# Designing a minibinder against a Mesorhizobium hydantoinase B/oxoprolinase domain-containing protein

The target is a hydantoinase B/oxoprolinase domain-containing protein from an unclassified Mesorhizobium.

Target sequence: MPGVPDEVIRACHDAIESAAAPFGATRVRVSSAGLVRQLSRDTISAPVEVSIDYVRQGSVETRQAPIKCELNATGSVIGLT

Starting minibinder: STRIIEFAFRDGDVYARIETIKEYDEDGNVIRTVEDVTKIPDPEEGFQDPEERQLYLEALREYERNQ

A model of the two together, with the target as the first chain:
Amino acid sequence: MPGVPDEVIRACHDAIESAAAPFGATRVRVSSAGLVRQLSRDTISAPVEVSIDYVRQGSVETRQAPIKCELNATGSVIGLT
Amino acid sequence: STRIIEFAFRDGDVYARIETIKEYDEDGNVIRTVEDVTKIPDPEEGFQDPEERQLYLEALREYERNQ
């Protein structure tokens, strides 16, 4: 059963890390959470589970969430929901 | 499952440890991929595993060669 391709996971990770970095993220873990879905001719949605460690005022806080990572035909992330 | 550790160097002084894990079903198909990236403020003091330290040193030498 195919999951999320490696290049998709890496692209999604990089996008999530970029979004989280201004808030003090020091660790971003992205794991595939189901099958990729075709949203349109040019767009896919990859379900992922995300865990992010934040450093805030000398302490570390971990947040976890399911995210749908949307990519265009060139493999660039165009949405995180 | 397979587990690959890589090290990336950015902006000269900022290092990242990249752990990639693939999990497989009984037929050998990948069913899960994990990408886990940690910033390493002091990579030489952050390694508890000598094999990871050696991988880090090899990656550092390659990075310095390409400067």
């Amino acid at each position: 059963m195919p999951g999320v391709p490696d290049e998709v996971i890496r692209a999604c990770h990089d996008a999530i890390e970029s979004a989280a970095a201004p808030f003090g993220a020091t660790r971003v873990r992205v794991s595939s959470a189901g099958l990729v879905r075709q949203l349109s001719r040019d767009t896919i949605s990859a379900p992922v589970e995300v865990s992010i460690d934040y450093v805030r005022q000398g302490s570390v806080e971990t947040r976890q969430a399911p995210i749908k990572c949307e990519l265009n035909a060139t493999g660039s992330v165009i949405g995180l929901t | 499952s397979t587990r690959i550790i890589e090290f990336a160097f950015r902006d000269g002084d900022v290092y990242a440890r990249i752990e990639t894990i693939k999990e497989y079903d009984e037929d050998g198909n990948v069913i899960r991929t994990v990408e886990d990236v940690t910033k390493i403020p002091d990579p030489e003091e952050g390694f508890q595993d000598p094999e990871e330290r050696q991988l880090y040193l090899e990656a550092l030498r390659e990075y310095e060669r390409n400067q």

All structures and outcomes here come from computer predictions, and none has been checked by experiment.

## 1. T33I

What happens when T33, in the binder's third strand, becomes isoleucine?

Result: Predicted affinity is higher, and T33I is kept. Threonine hydrogen-bonds to target D6 and packs against I9. Isoleucine gives up that bond but packs against target V4, D6 and I9, keeping the backbone bonds to S32. Binder V30 also gains a backbone hydrogen bond with target V4. A nonpolar side chain probably suits this partly hydrophobic patch better.

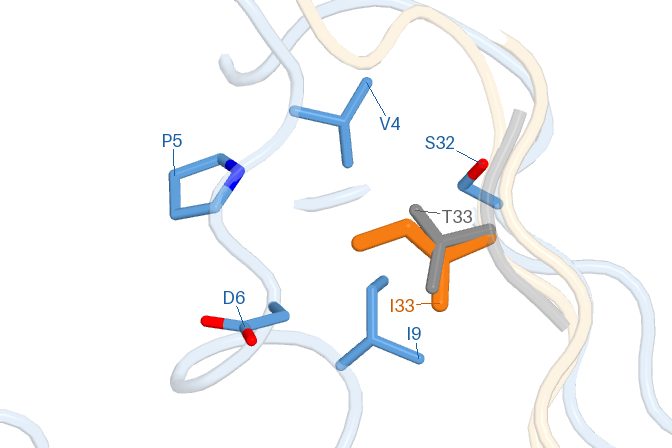
T33I beside target V4, D6, I9 and S32, with the old side chain gray, the new one orange and the target's residues blue. Throughout, dashed lines are the polar contacts of just the one model drawn; the discussion ignores those that don't recur across predictions.

## 2. E35I

How does the binder fare with isoleucine in place of E35, further along the strand?

Result: The variant is a better predicted binder, so E35I joins T33I. Glutamate forms a salt bridge with target R10 and rests against H13. Isoleucine packs on I9, R10 and H13 of that helix and retains the backbone bond to target V30. The salt bridge appears dispensable, and the branched side chain may simply fit this spot better.

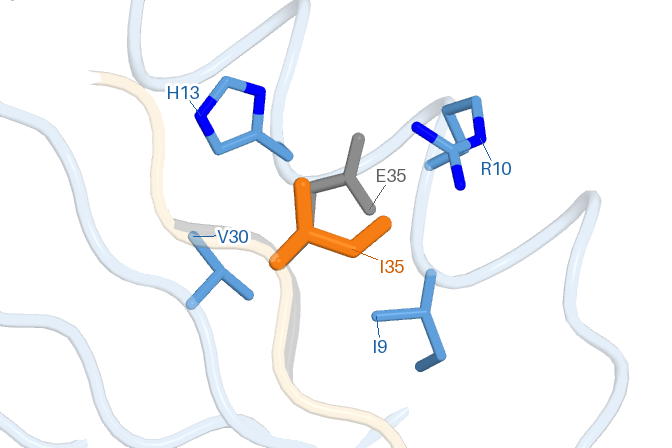
E35I with target I9, R10, H13 and V30.

## 3. D36S

What is the effect of shortening binder D36 to serine?

Result: By the model, the variant is far less likely to bind, and D36 stays. Aspartate makes a salt bridge with target R27 and packs against R29. With serine, no reliable bound structure emerges, plausibly because a negative charge is needed beside these arginines.

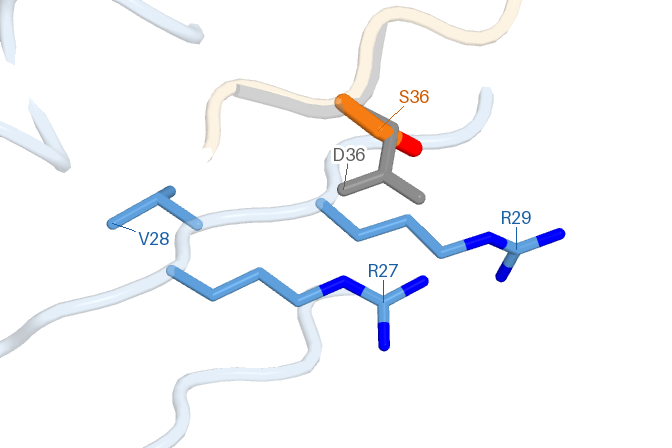
D36S near target R27, V28 and R29, with the variant overlaid on the earlier design's pose.

## 4. I33N

How does asparagine compare with the binder's new I33?

Result: Predicted affinity is lower, so isoleucine remains. Asparagine adds hydrogen bonds to target S32 and the backbone of V4, and still touches I9, but no longer packs on V4 or D6. Binder K22 stops packing on target D6, and binder V30 loses its bond to V4. As with threonine, polar bonds seem a poor substitute for nonpolar packing here.

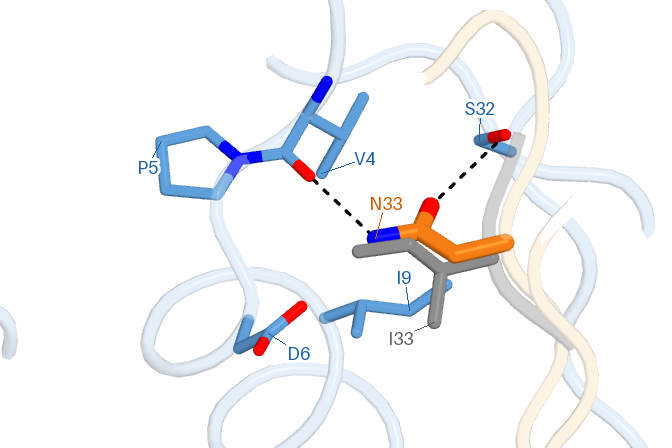
I33N with target V4, D6, I9 and S32.

## 5. K39Y

What does tyrosine do in place of K39, toward the end of the binder's third strand?

Result: Predicted affinity is about the same, and K39 is retained. Lysine contributes only a backbone hydrogen bond with target T26. Tyrosine keeps it, hydrogen-bonds to E17 and packs against E17, T26 and R27. Additional contacts do not necessarily make a better design.

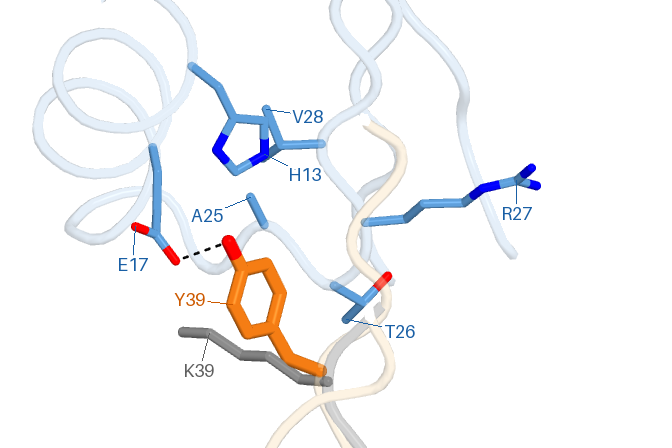
K39Y with target E17, T26 and R27.

## 6. I31A

What follows from trimming binder I31 to alanine?

Result: The calculation has no real preference, and the mutation is not adopted. Both residues only graze target V4 and S32, so the larger side chain probably adds little to the interface.

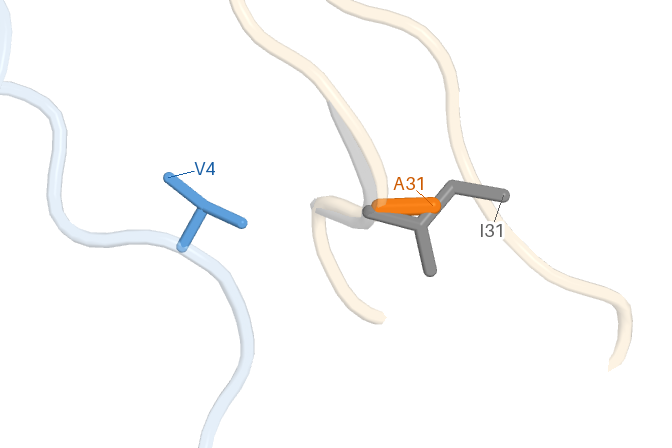
I31A near target V4.

## 7. I35R

What if binder I35 becomes arginine?

Result: The variant is an equally good predicted binder, or nearly so, and I35 stays. Arginine packs on target R10 and H13 and keeps the backbone bond to V30, but loses I9 and brings a positive charge close to R10. Arginines can stack against one another, which might offset the repulsion.

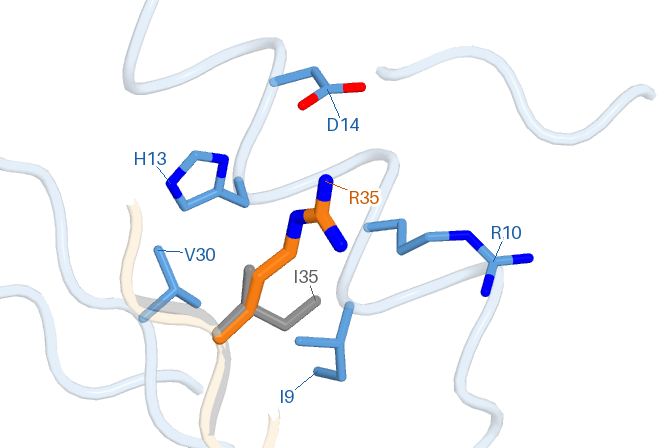
I35R with target I9, R10, H13 and V30.

## 8. I35M

How does methionine perform at the same binder position?

Result: I35M is disfavored by the calculation and is dropped. Methionine preserves the packing on target R10 and H13 and the backbone bond to V30, but misses I9. Arginine misses I9 too at no apparent cost, so that loss cannot be the whole explanation. Being hydrophobic is evidently not enough here.

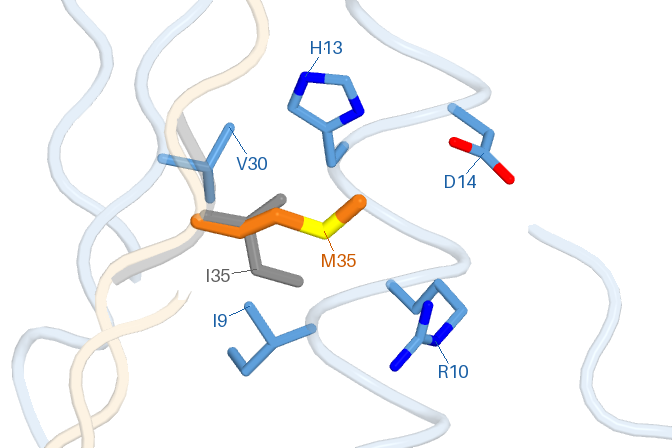
I35M with target I9, R10, H13 and V30.

## 9. P41D

What happens when P41, in the loop after the binder's third strand, becomes aspartate?

Result: Predicted affinity is higher, and P41D is added to the best design so far. Neither residue makes a steady contact with the target, although nearby binder K39 now packs on target T26. The effect may be indirect, with the removal of proline's rigid ring letting the strand's end settle differently.

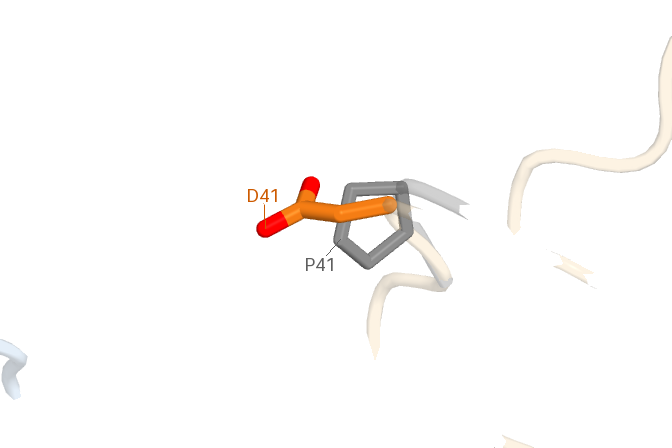
P41D, with no target residue close enough to be drawn.

## 10. K39T

With D41 in place, what does threonine do at binder position 39?

Result: The variant is about as likely to bind, by the model, and K39 stays. Lysine now hydrogen-bonds to the backbone of target A25, which threonine does not. Both pack on T26 and pair with its backbone. Since tyrosine also keeps that pairing, the main chain probably matters most here.

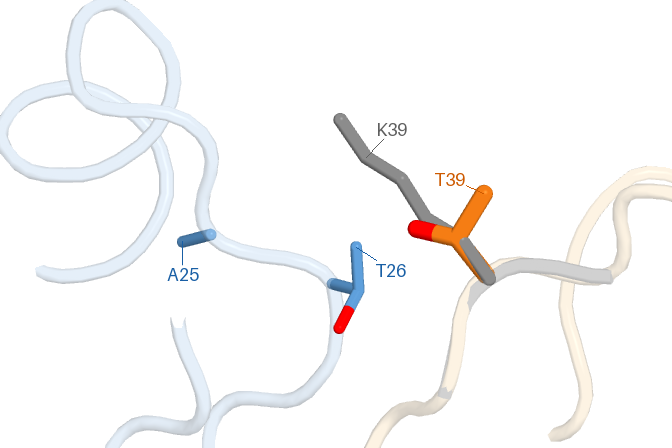
K39T with target A25 and T26.

## 11. V34R

What comes of replacing V34, in the binder's third strand, with arginine?

Result: This is a much poorer predicted binder, and valine is kept. Valine lies against target R29 and S31, whereas the arginine variant yields no dependable complex. A long, positive side chain may crowd and repel R29, and valine's preference for strands is lost as well.

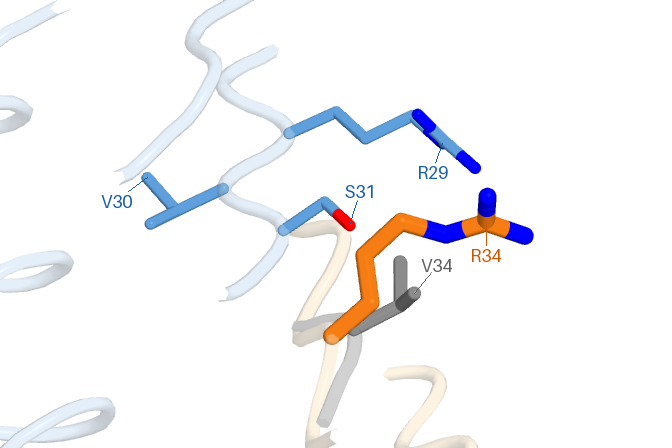
V34R near target R29, V30 and S31, with the variant overlaid on the earlier design's pose.

## 12. D36N

How does asparagine compare with aspartate at binder position 36?

Result: Predicted affinity is far lower, so D36 again remains. The model cannot place this variant on the target with confidence. Asparagine is nearly the same size as aspartate but cannot form its salt bridge with target R27. Together with D36S, this points to charge as the important feature.

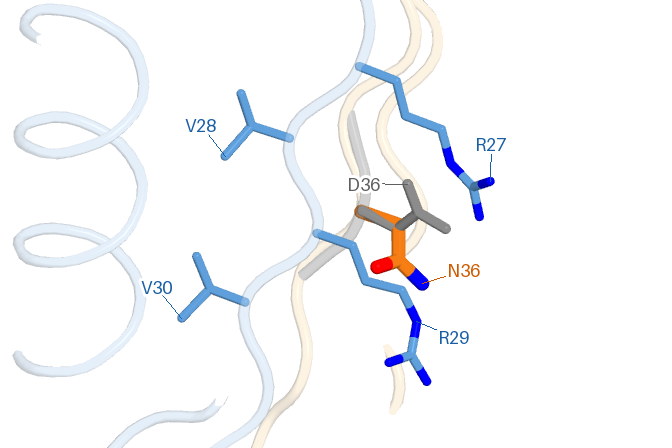
D36N near target R27 and R29, with the variant overlaid on the earlier design's pose.

## 13. R32E

What does reversing the charge of R32, in the binder's third strand, do?

Result: The calculation strongly disfavors R32E, and it is discarded. Arginine hydrogen-bonds to target S31 while sitting near the like-charged R29. Glutamate might be expected to attract R29, yet it only brushes target V4, S31 and S32, and binder K39 loses its packing on T26. These changes do not clearly account for so large a drop.

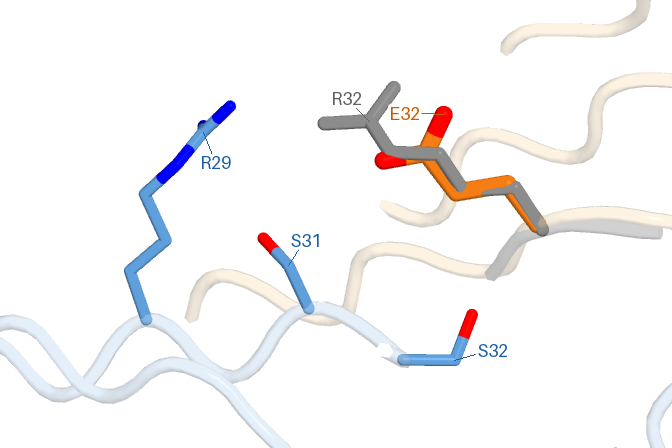
R32E with target R29, S31 and S32.

## 14. V30F

What if V30, in the loop before the binder's third strand, becomes phenylalanine?

Result: The variant is less likely to bind, by the model, and V30 stays. Phenylalanine packs on target G3 and V4, but valine's backbone bond to V4 disappears. Binder I33 also loses its packing on V4, and binder R32 no longer reaches target S31 or R29. The bulky ring appears to disturb the neighboring fit.

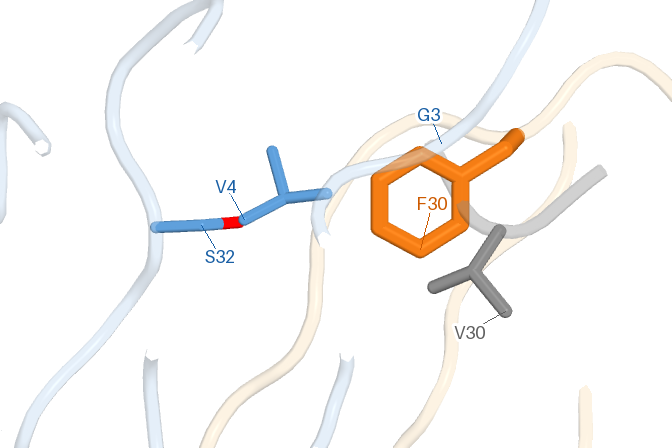
V30F with target G3, V4 and S32, with the old binder overlaid on the new pose.

## 15. I35K

How does lysine fare at binder position 35?

Result: Predicted affinity is much lower, and I35 is retained. Isoleucine packs on target I9, R10 and H13, while the lysine variant has no trustworthy bound structure. Repulsion from R10 may contribute, but arginine is tolerated here, so charge alone does not explain the result.

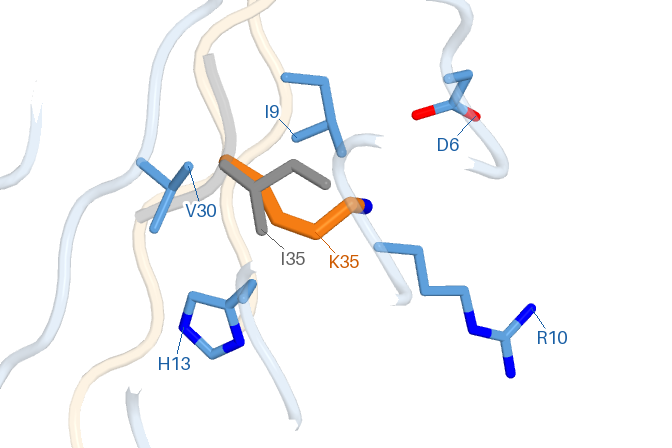
I35K with target I9, R10, H13 and V30.

## 16. R32Y

What is the effect of tyrosine in place of binder R32?

Result: Predicted affinity is essentially unchanged, and R32 stays. Tyrosine packs against target S31 instead of hydrogen-bonding to it, and removes the positive charge near R29. Neither that bond nor that charge seems to be required.

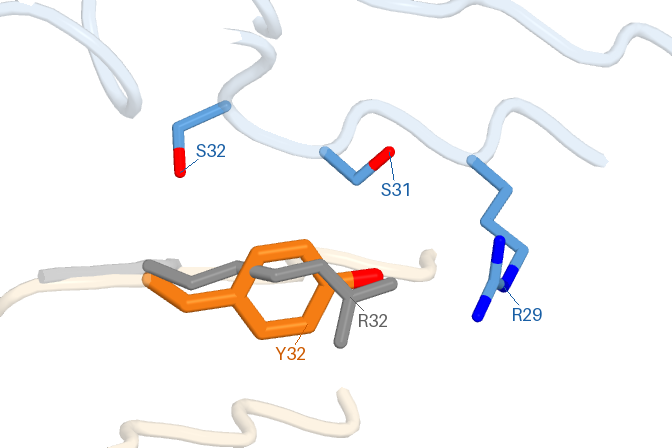
R32Y with target R29, S31 and S32.

## 17. R32K

What happens when binder R32 becomes lysine?

Result: The variant is a comparable predicted binder and is not carried forward. Lysine loses the hydrogen bond to target S31 and makes only glancing contact with V4, S31 and S32. Glutamate's contacts are just as sparse, which suggests that its penalty comes from something else, perhaps its negative charge.

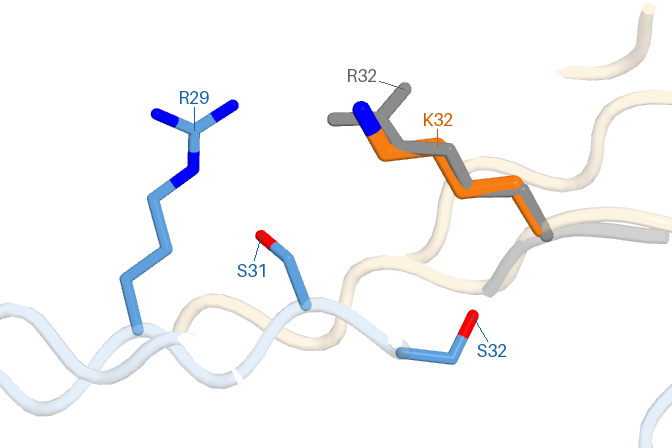
R32K with target R29, S31 and S32.

## The final design

The best design overall carries T33I, E35I and P41D. It is a far better predicted binder than the starting design, and its interface is modelled with confidence.

Final sequence: STRIIEFAFRDGDVYARIETIKEYDEDGNVIRIVIDVTKIDDPEEGFQDPEERQLYLEALREYERNQ

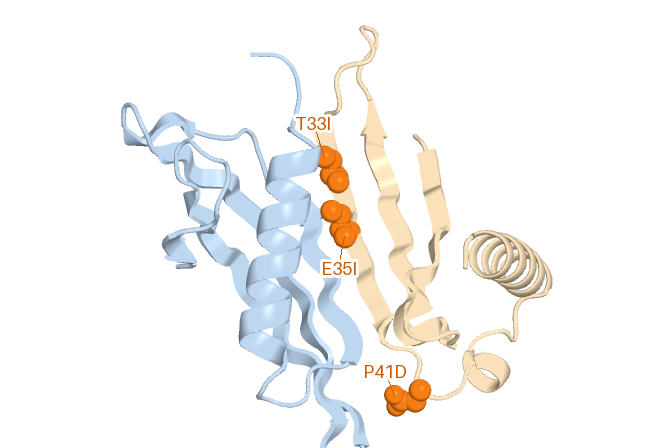
The final complex, with the target pale blue, the binder pale orange and the side chains that differ from the start shown as orange spheres.

## What this target wants from a binder

The predictions favor a binder strand that pairs with a strand of the target: binder positions 33, 35, 37 and 39 make backbone hydrogen bonds to target S32, V30, V28 and T26, respectively. On the side facing the target's helix, they favor isoleucine at 33, against V4, D6 and I9, and at 35, against I9, R10 and H13. Binder V37 on target H13 and the salt bridge from binder K22 to target D6 complete this side, though neither is varied.

On the strand's other face, the predictions favor a negative charge at binder 36, beside target R27 and R29, and compact valine at 34, against R29 and S31. In the flanking loops, they prefer valine to a bulky ring at 30, and aspartate to proline at 41. Binder positions 31 and 39 accept the substitutions tried, and 32 accepts arginine, lysine or tyrosine.

The predicted changes to avoid most are a neutral residue at 36, arginine at 34, glutamate at 32 and lysine at 35. Polar threonine or asparagine at 33, and glutamate or methionine at 35, are also disfavored relative to isoleucine.